User: The target is a UPF0147 family protein from a Candidatus Woesearchaeota archaeon: MVGKKQVDQVIEFLSDLKEESGVPKNVKSKIQEIINSLHDRSDISIKINKALTNLEEIADDANMQSYTRTQIWNVISLLEKLAC

The starting design is a 75-residue minibinder: SRAERIRAARRRLKKDIRAFRRIRQNIPRGKWGSPVPPVRRAFRESLAALAAAGPNPELDAMFRTLEVLYEELTQ

In silico complex, binder last:
Amino acid sequence: MVGKKQVDQVIEFLSDLKEESGVPKNVKSKIQEIINSLHDRSDISIKINKALTNLEEIADDANMQSYTRTQIWNVISLLEKLAC
Amino acid sequence: SRAERIRAARRRLKKDIRAFRRIRQNIPRGKWGSPVPPVRRAFRESLAALAAAGPNPELDAMFRTLEVLYEELTQ
Repeated sequence: MVGKKQVDQVIEFLSDLKEESGVPKNVKSKIQEIINSLHDRSDISIKINKALTNLEEIADDANMQSYTRTQIWNVISLLEKLAC
Repeated sequence: SRAERIRAARRRLKKDIRAFRRIRQNIPRGKWGSPVPPVRRAFRESLAALAAAGPNPELDAMFRTLEVLYEELTQ
């Protein structure tokens, strides 16, 4: 069951990831947009599915470190569990 | 080469993640079981591609996403 606590954990993870060294400026901006959308008052399933779509687009960006891409997929996996 | 195998595994995992998500969206929750045989075959092929690529943290993380979708579609 999806709750505010689990979404807050994802937001915290994304906030930390955004500030990691070597993260390109465009990726930082996209991560911030996802964080903002997760704070939105929209239905939680809508927010999660929008975040999944946006995160997958970021994961396709060739201009990022392997570590960053790995962490993006870890977030995707977590959100996929919440969307169940 | 190892690099080629990693790229091939990445492409296959991404393709299967998208396909499983699409199947989930098109099958109403709780009405039918998933189309289990083609989903199982695809999952096996992604696992084989992952194994051929060798240890890779990104591929492992992608595979975890596929596993979540697989469990949902096959249970």

Where do they meet?

Model: On a mostly helical face of the target, where W73 and I76 offer nonpolar surface among acidic E56, D60 and E80 and basic R69. Binder helix 1 supplies positive charges, while helix 3 lies along the stretch from target R69 to K81. All structures and binding outcomes here are predicted by a model, not measured.

User: How would you characterise the effect of R11A with T65V?

Model: Predicted binding improves greatly, and this becomes the template, the design that further mutations build on. In helix 3, T65 touches target W73 and I76 and hydrogen-bonds to the backbone of S77. Valine gives up that bond and rests against I76 and S77, while binder E58 gains contact with W73. A nonpolar side chain plausibly suits this patch. Position 11 in helix 1 makes no lasting contact either way, though its contribution cannot be separated.

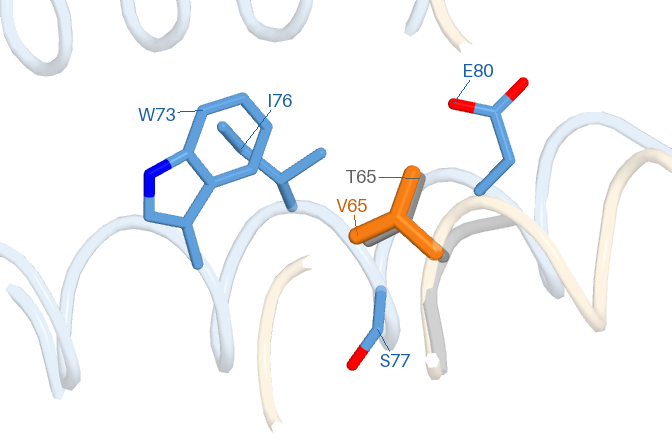
T65V near target W73, I76, S77 and E80, with the old side chain gray, the new one orange and target residues blue. Only one of the repeated predictions is pictured each time, with dashes for its possible hydrogen bonds; some don't hold up in repeat predictions, and the text doesn't count them.

User: Would a variant with K14R, R24E and M62L be preferred over the template?

Model: No, the template is predicted to bind far better, and the variant has no reliable placement. Binder K14 and R24 pair with target D60 and E80, and M62 lies against W73. R24E could put like charges together, but any of the three may be responsible.

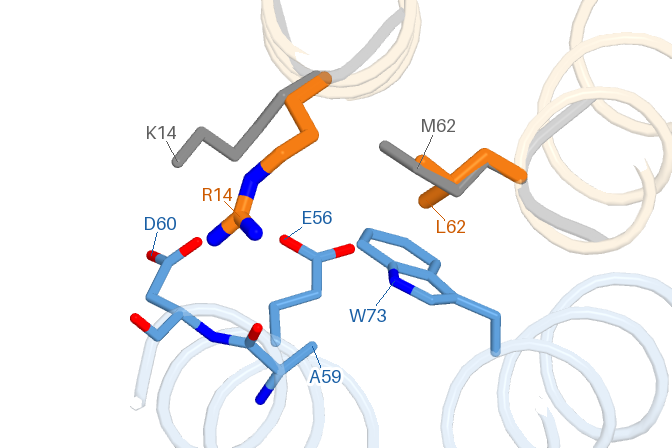
K14R and M62L overlaid on the template's pose, with target E56, A59, D60 and W73.

User: What do R21W and E58K do to binding?

Model: They severely impair it in the prediction, leaving the pose uncertain. Binder R21 bridges target E56 and E80, which tryptophan cannot do. Binder E58 pairs with target R69, which would probably repel lysine.

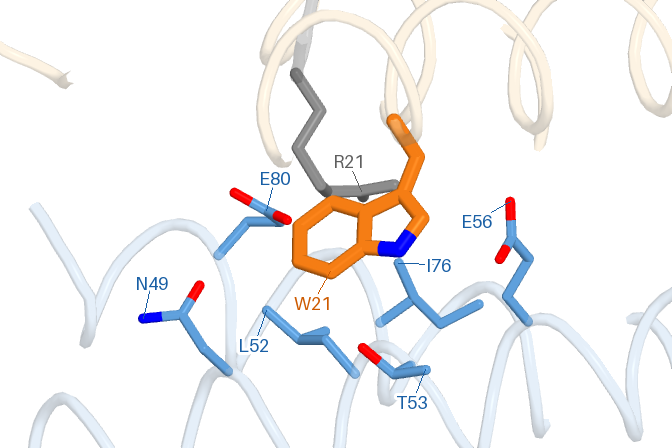
R21W with target N49, L52, T53, E56, I76 and E80.

User: Is V68I harmful or helpful to the complex?

Model: Helpful, by the prediction, and it joins the template. Valine in helix 3 touches target E80 and K81, and isoleucine also reaches S77. Binder V65 gains contact with W73 and E80 as well. The extra carbon seems to fill space between the helices.

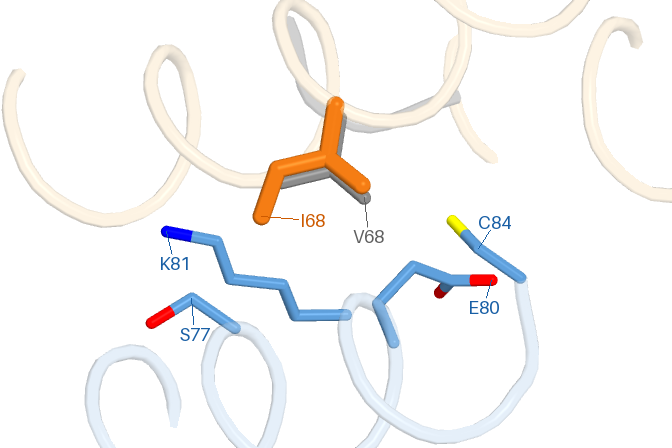
V68I with target S77, E80, K81 and C84.

User: Do R24Y, E58W and V65H together improve, impair or maintain binding?

Model: They likely impair it badly, and no dependable pose emerges. The binder gives up the charges that pair with target E80 and R69. Histidine also puts a polar ring where valine fits against target W73, I76, S77 and E80.

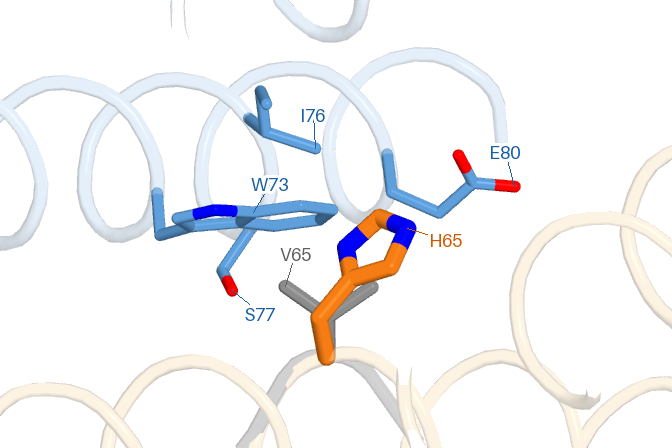
V65H with target W73, I76, S77 and E80.

User: What is the effect of K14R, R21H and R24T?

Model: Predicted binding suffers heavily, with no clear docking position. These helix 1 residues form salt bridges to target D60, E56 and E80. K14R keeps its charge, but histidine and threonine are shorter and largely uncharged, so lost pairing with E56 and E80 is a plausible cause.

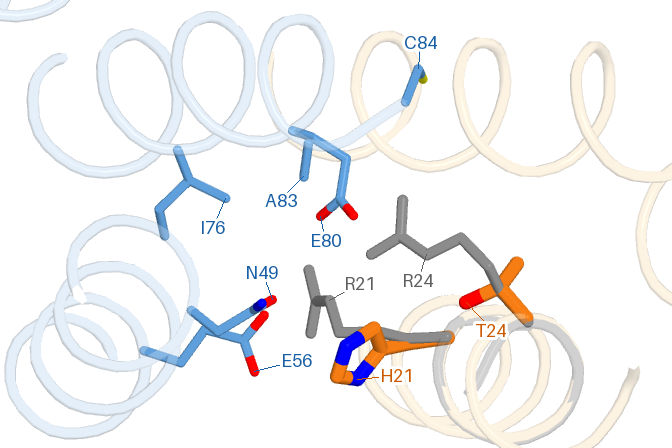
R21H and R24T overlaid on the template's pose, with target N49, E56, I76, E80, A83 and C84.

User: Would P57D, R64N and E72A be preferred over the template?

Model: Yes, this variant is predicted to bind better and becomes the template. All three sit in helix 3. Position 57 still only grazes target T70, position 64 trades a hydrogen bond to N74 for a light touch on S77, and position 72 stays against C84. Elsewhere, binder R24 gains contact with A83 and C84, and E58 hydrogen-bonds to W73, although V65 loses touch with that ring. The helices may settle more favourably, but no single mutation can be credited.

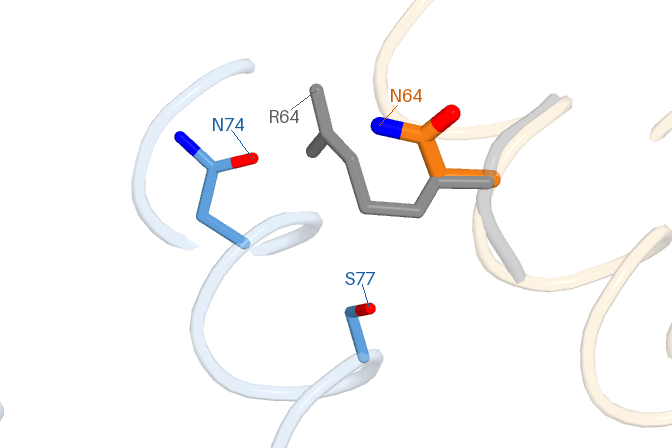
R64N with target N74 and S77.

User: Explain what I17L, V65W and I68W do.

Model: They sharply weaken predicted binding, and the model cannot place the binder with confidence. Binder I17 in helix 1 leans on target W73, while V65 and I68 fit along I76, S77, E80 and K81. Two tryptophans are probably too bulky for that seam.

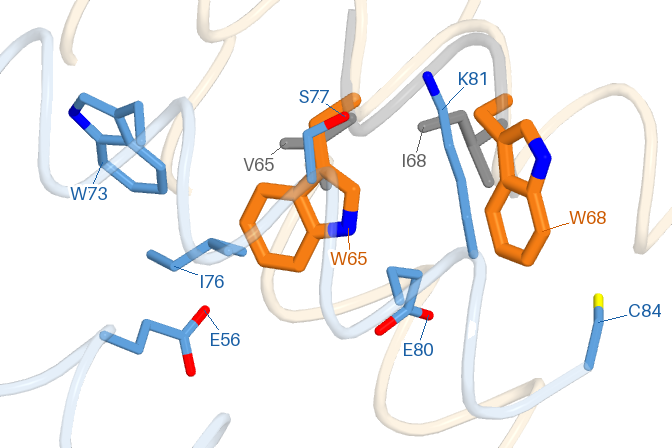
V65W and I68W with target E56, W73, I76, S77, E80, K81 and C84.

User: Is I17L with I68R harmful or helpful?

Model: Very harmful, according to the prediction. Leucine keeps the contact with target W73. Arginine hydrogen-bonds to S77 and still touches K81, but loses isoleucine's contact with E80 and brings a positive charge close to K81. Binder A72 also leaves C84. Repulsion and poorer packing are likely causes, though leucine may contribute.

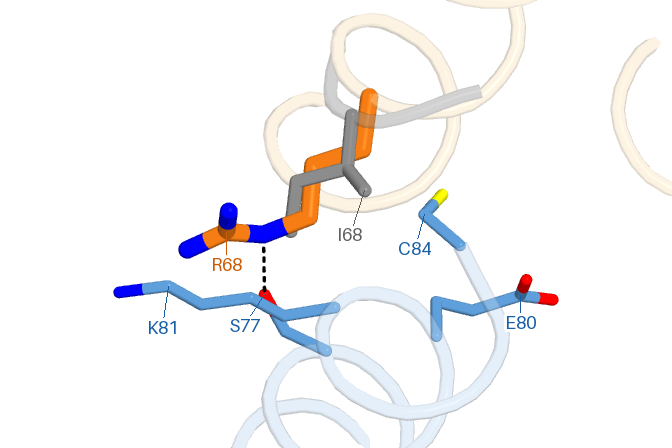
I68R with target S77, E80, K81 and C84.

User: What is your estimate for I17Y with E58L?

Model: They likely impair binding greatly, leaving no trustworthy pose. Binder E58 forms a salt bridge with target R69 and a side-chain hydrogen bond with W73, and leucine can make neither. Tyrosine may also crowd W73 where isoleucine fits.

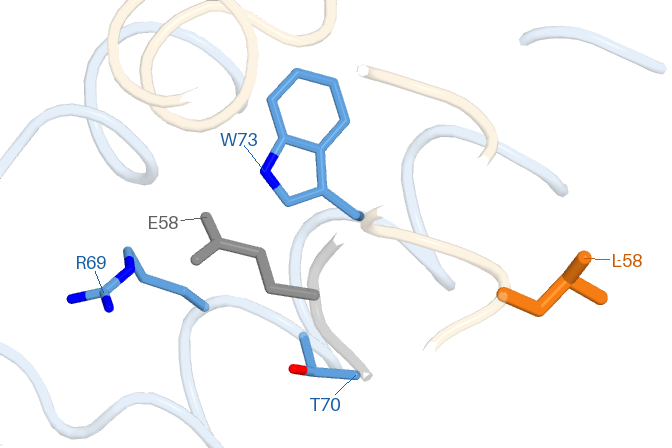
E58L overlaid on the template's pose, with target R69, T70 and W73.

User: Characterise the effect of R24Y alone.

Model: Predicted binding is about the same, so the template stays. Binder R24 hydrogen-bonds to target N49, pairs with E80 and touches A83 and C84. Tyrosine keeps only the C84 contact. Those polar links therefore look dispensable, and the earlier loss with R24Y more likely involves E58W or V65H.

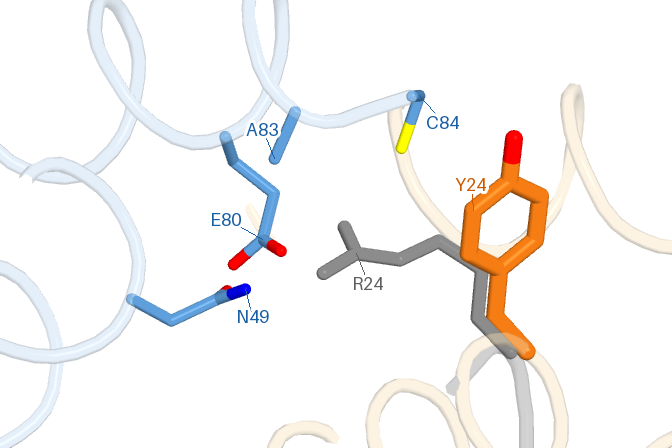
R24Y with target N49, E80, A83 and C84.

User: Would R24K be preferred over the template?

Model: No, neither is predicted to bind better. Lysine drops arginine's links to target N49 and E80, hydrogen-bonds to the backbone of A83 and stays against C84. Binder V65 and A72 lose contact with E80 and C84 respectively. Position 24 again appears accommodating.

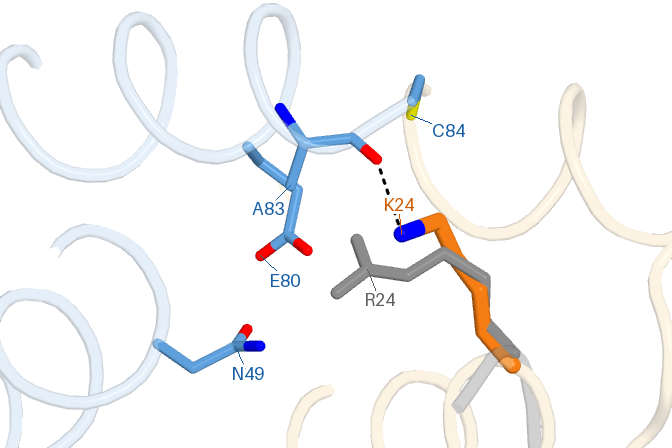
R24K with target N49, E80, A83 and C84.

User: What do K14I, R24K and E58R do together?

Model: They greatly impair predicted binding, and the pose becomes unreliable. Since R24K is tolerated alone, suspicion falls on the others. K14I removes the salt bridge to target D60, and E58R sets a positive charge facing target R69.

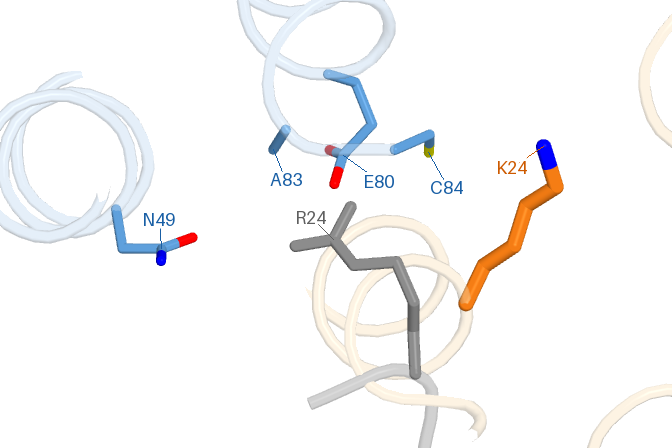
R24K overlaid on the template's pose, with target N49, E80, A83 and C84.

User: Are K14E, R18E and R21K harmful or helpful?

Model: Strongly harmful in the prediction, with no convincing placement. Binder K14 pairs with target D60, R18 with E56 and D60, and R21 with E56 and E80 while touching L52. Two glutamates facing this acidic patch probably repel it, obscuring any effect of the milder R21K.

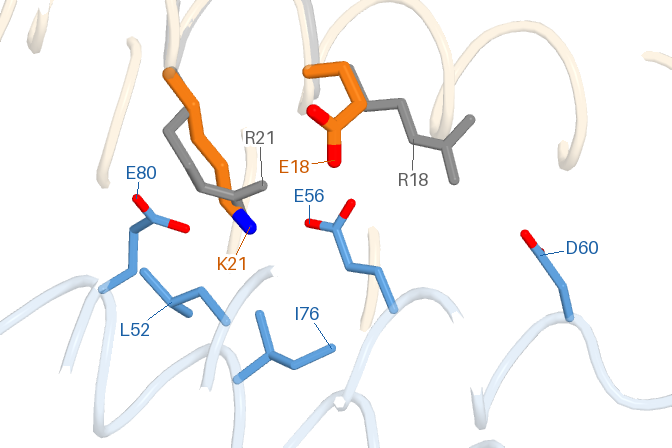
R21K and R18E overlaid on the template's pose, with target L52, E56, D60, I76 and E80.

User: Does D57R improve, impair or maintain binding?

Model: It likely maintains it, and the template is kept. Either residue only brushes target T70, although binder R29 gains a hydrogen bond to the backbone of A83. Charge seems to matter little at this edge of the interface.

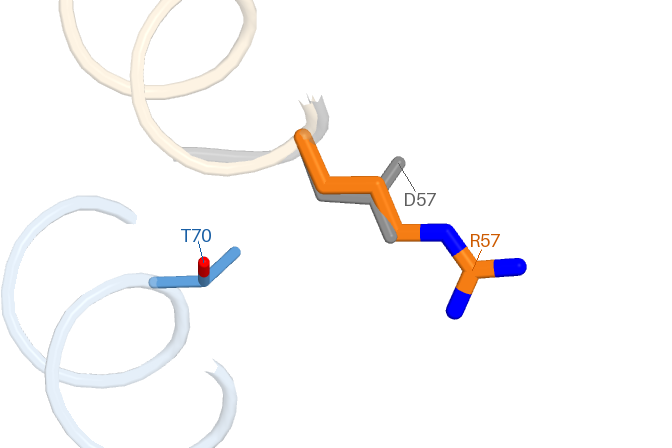
D57R with target T70.

User: What is the effect of R24N with A61G?

Model: Predicted binding suffers greatly, and the model finds no firm pose. Asparagine may be too short to reach target C84 as arginine, lysine and tyrosine do. Binder A61 only skims T70, W73 and N74, but glycine could loosen helix 3. The contacts do not settle which matters.

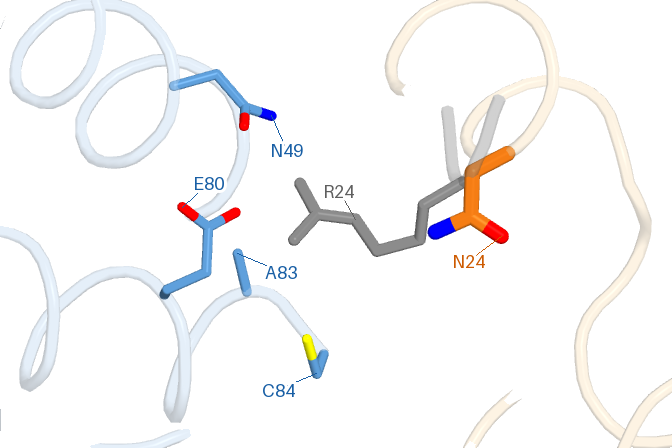
R24N overlaid on the template's pose, with target N49, E80, A83 and C84.

User: Which design is best overall?

Model: The template carrying R11A, P57D, R64N, T65V, V68I and E72A, which has a confidently modelled interface and is predicted to bind far better than the start: SRAERIRAARARLKKDIRAFRRIRQNIPRGKWGSPVPPVRRAFRESLAALAAAGPNDELDAMFNVLEILYEALTQ

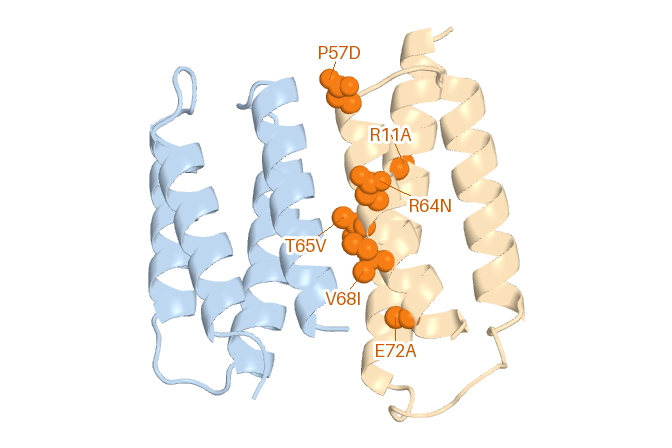
The final complex, with the target pale blue, the binder pale orange and side chains that differ from the start as orange spheres.

User: What does this target want from a binder?

Model: The predictions favour positive side chains at binder 14, 18 and 21, facing target D60, E56 and E80, and glutamate at 58, meeting R69 and W73. They favour moderately sized nonpolar residues in between: I17 and M62 against W73, V65 against I76, and I68 along S77, E80 and K81. Only the preference at 68 is isolated by a single mutation, and the rest is inferred from contacts and grouped changes.

Position 24 accepts arginine, lysine or tyrosine, and 57 accepts either charge. The things to avoid appear to be acids facing the acidic patch, positive charges beside target R69 or K81, bulky rings at binder 65 and 68, and possibly glycine at 61.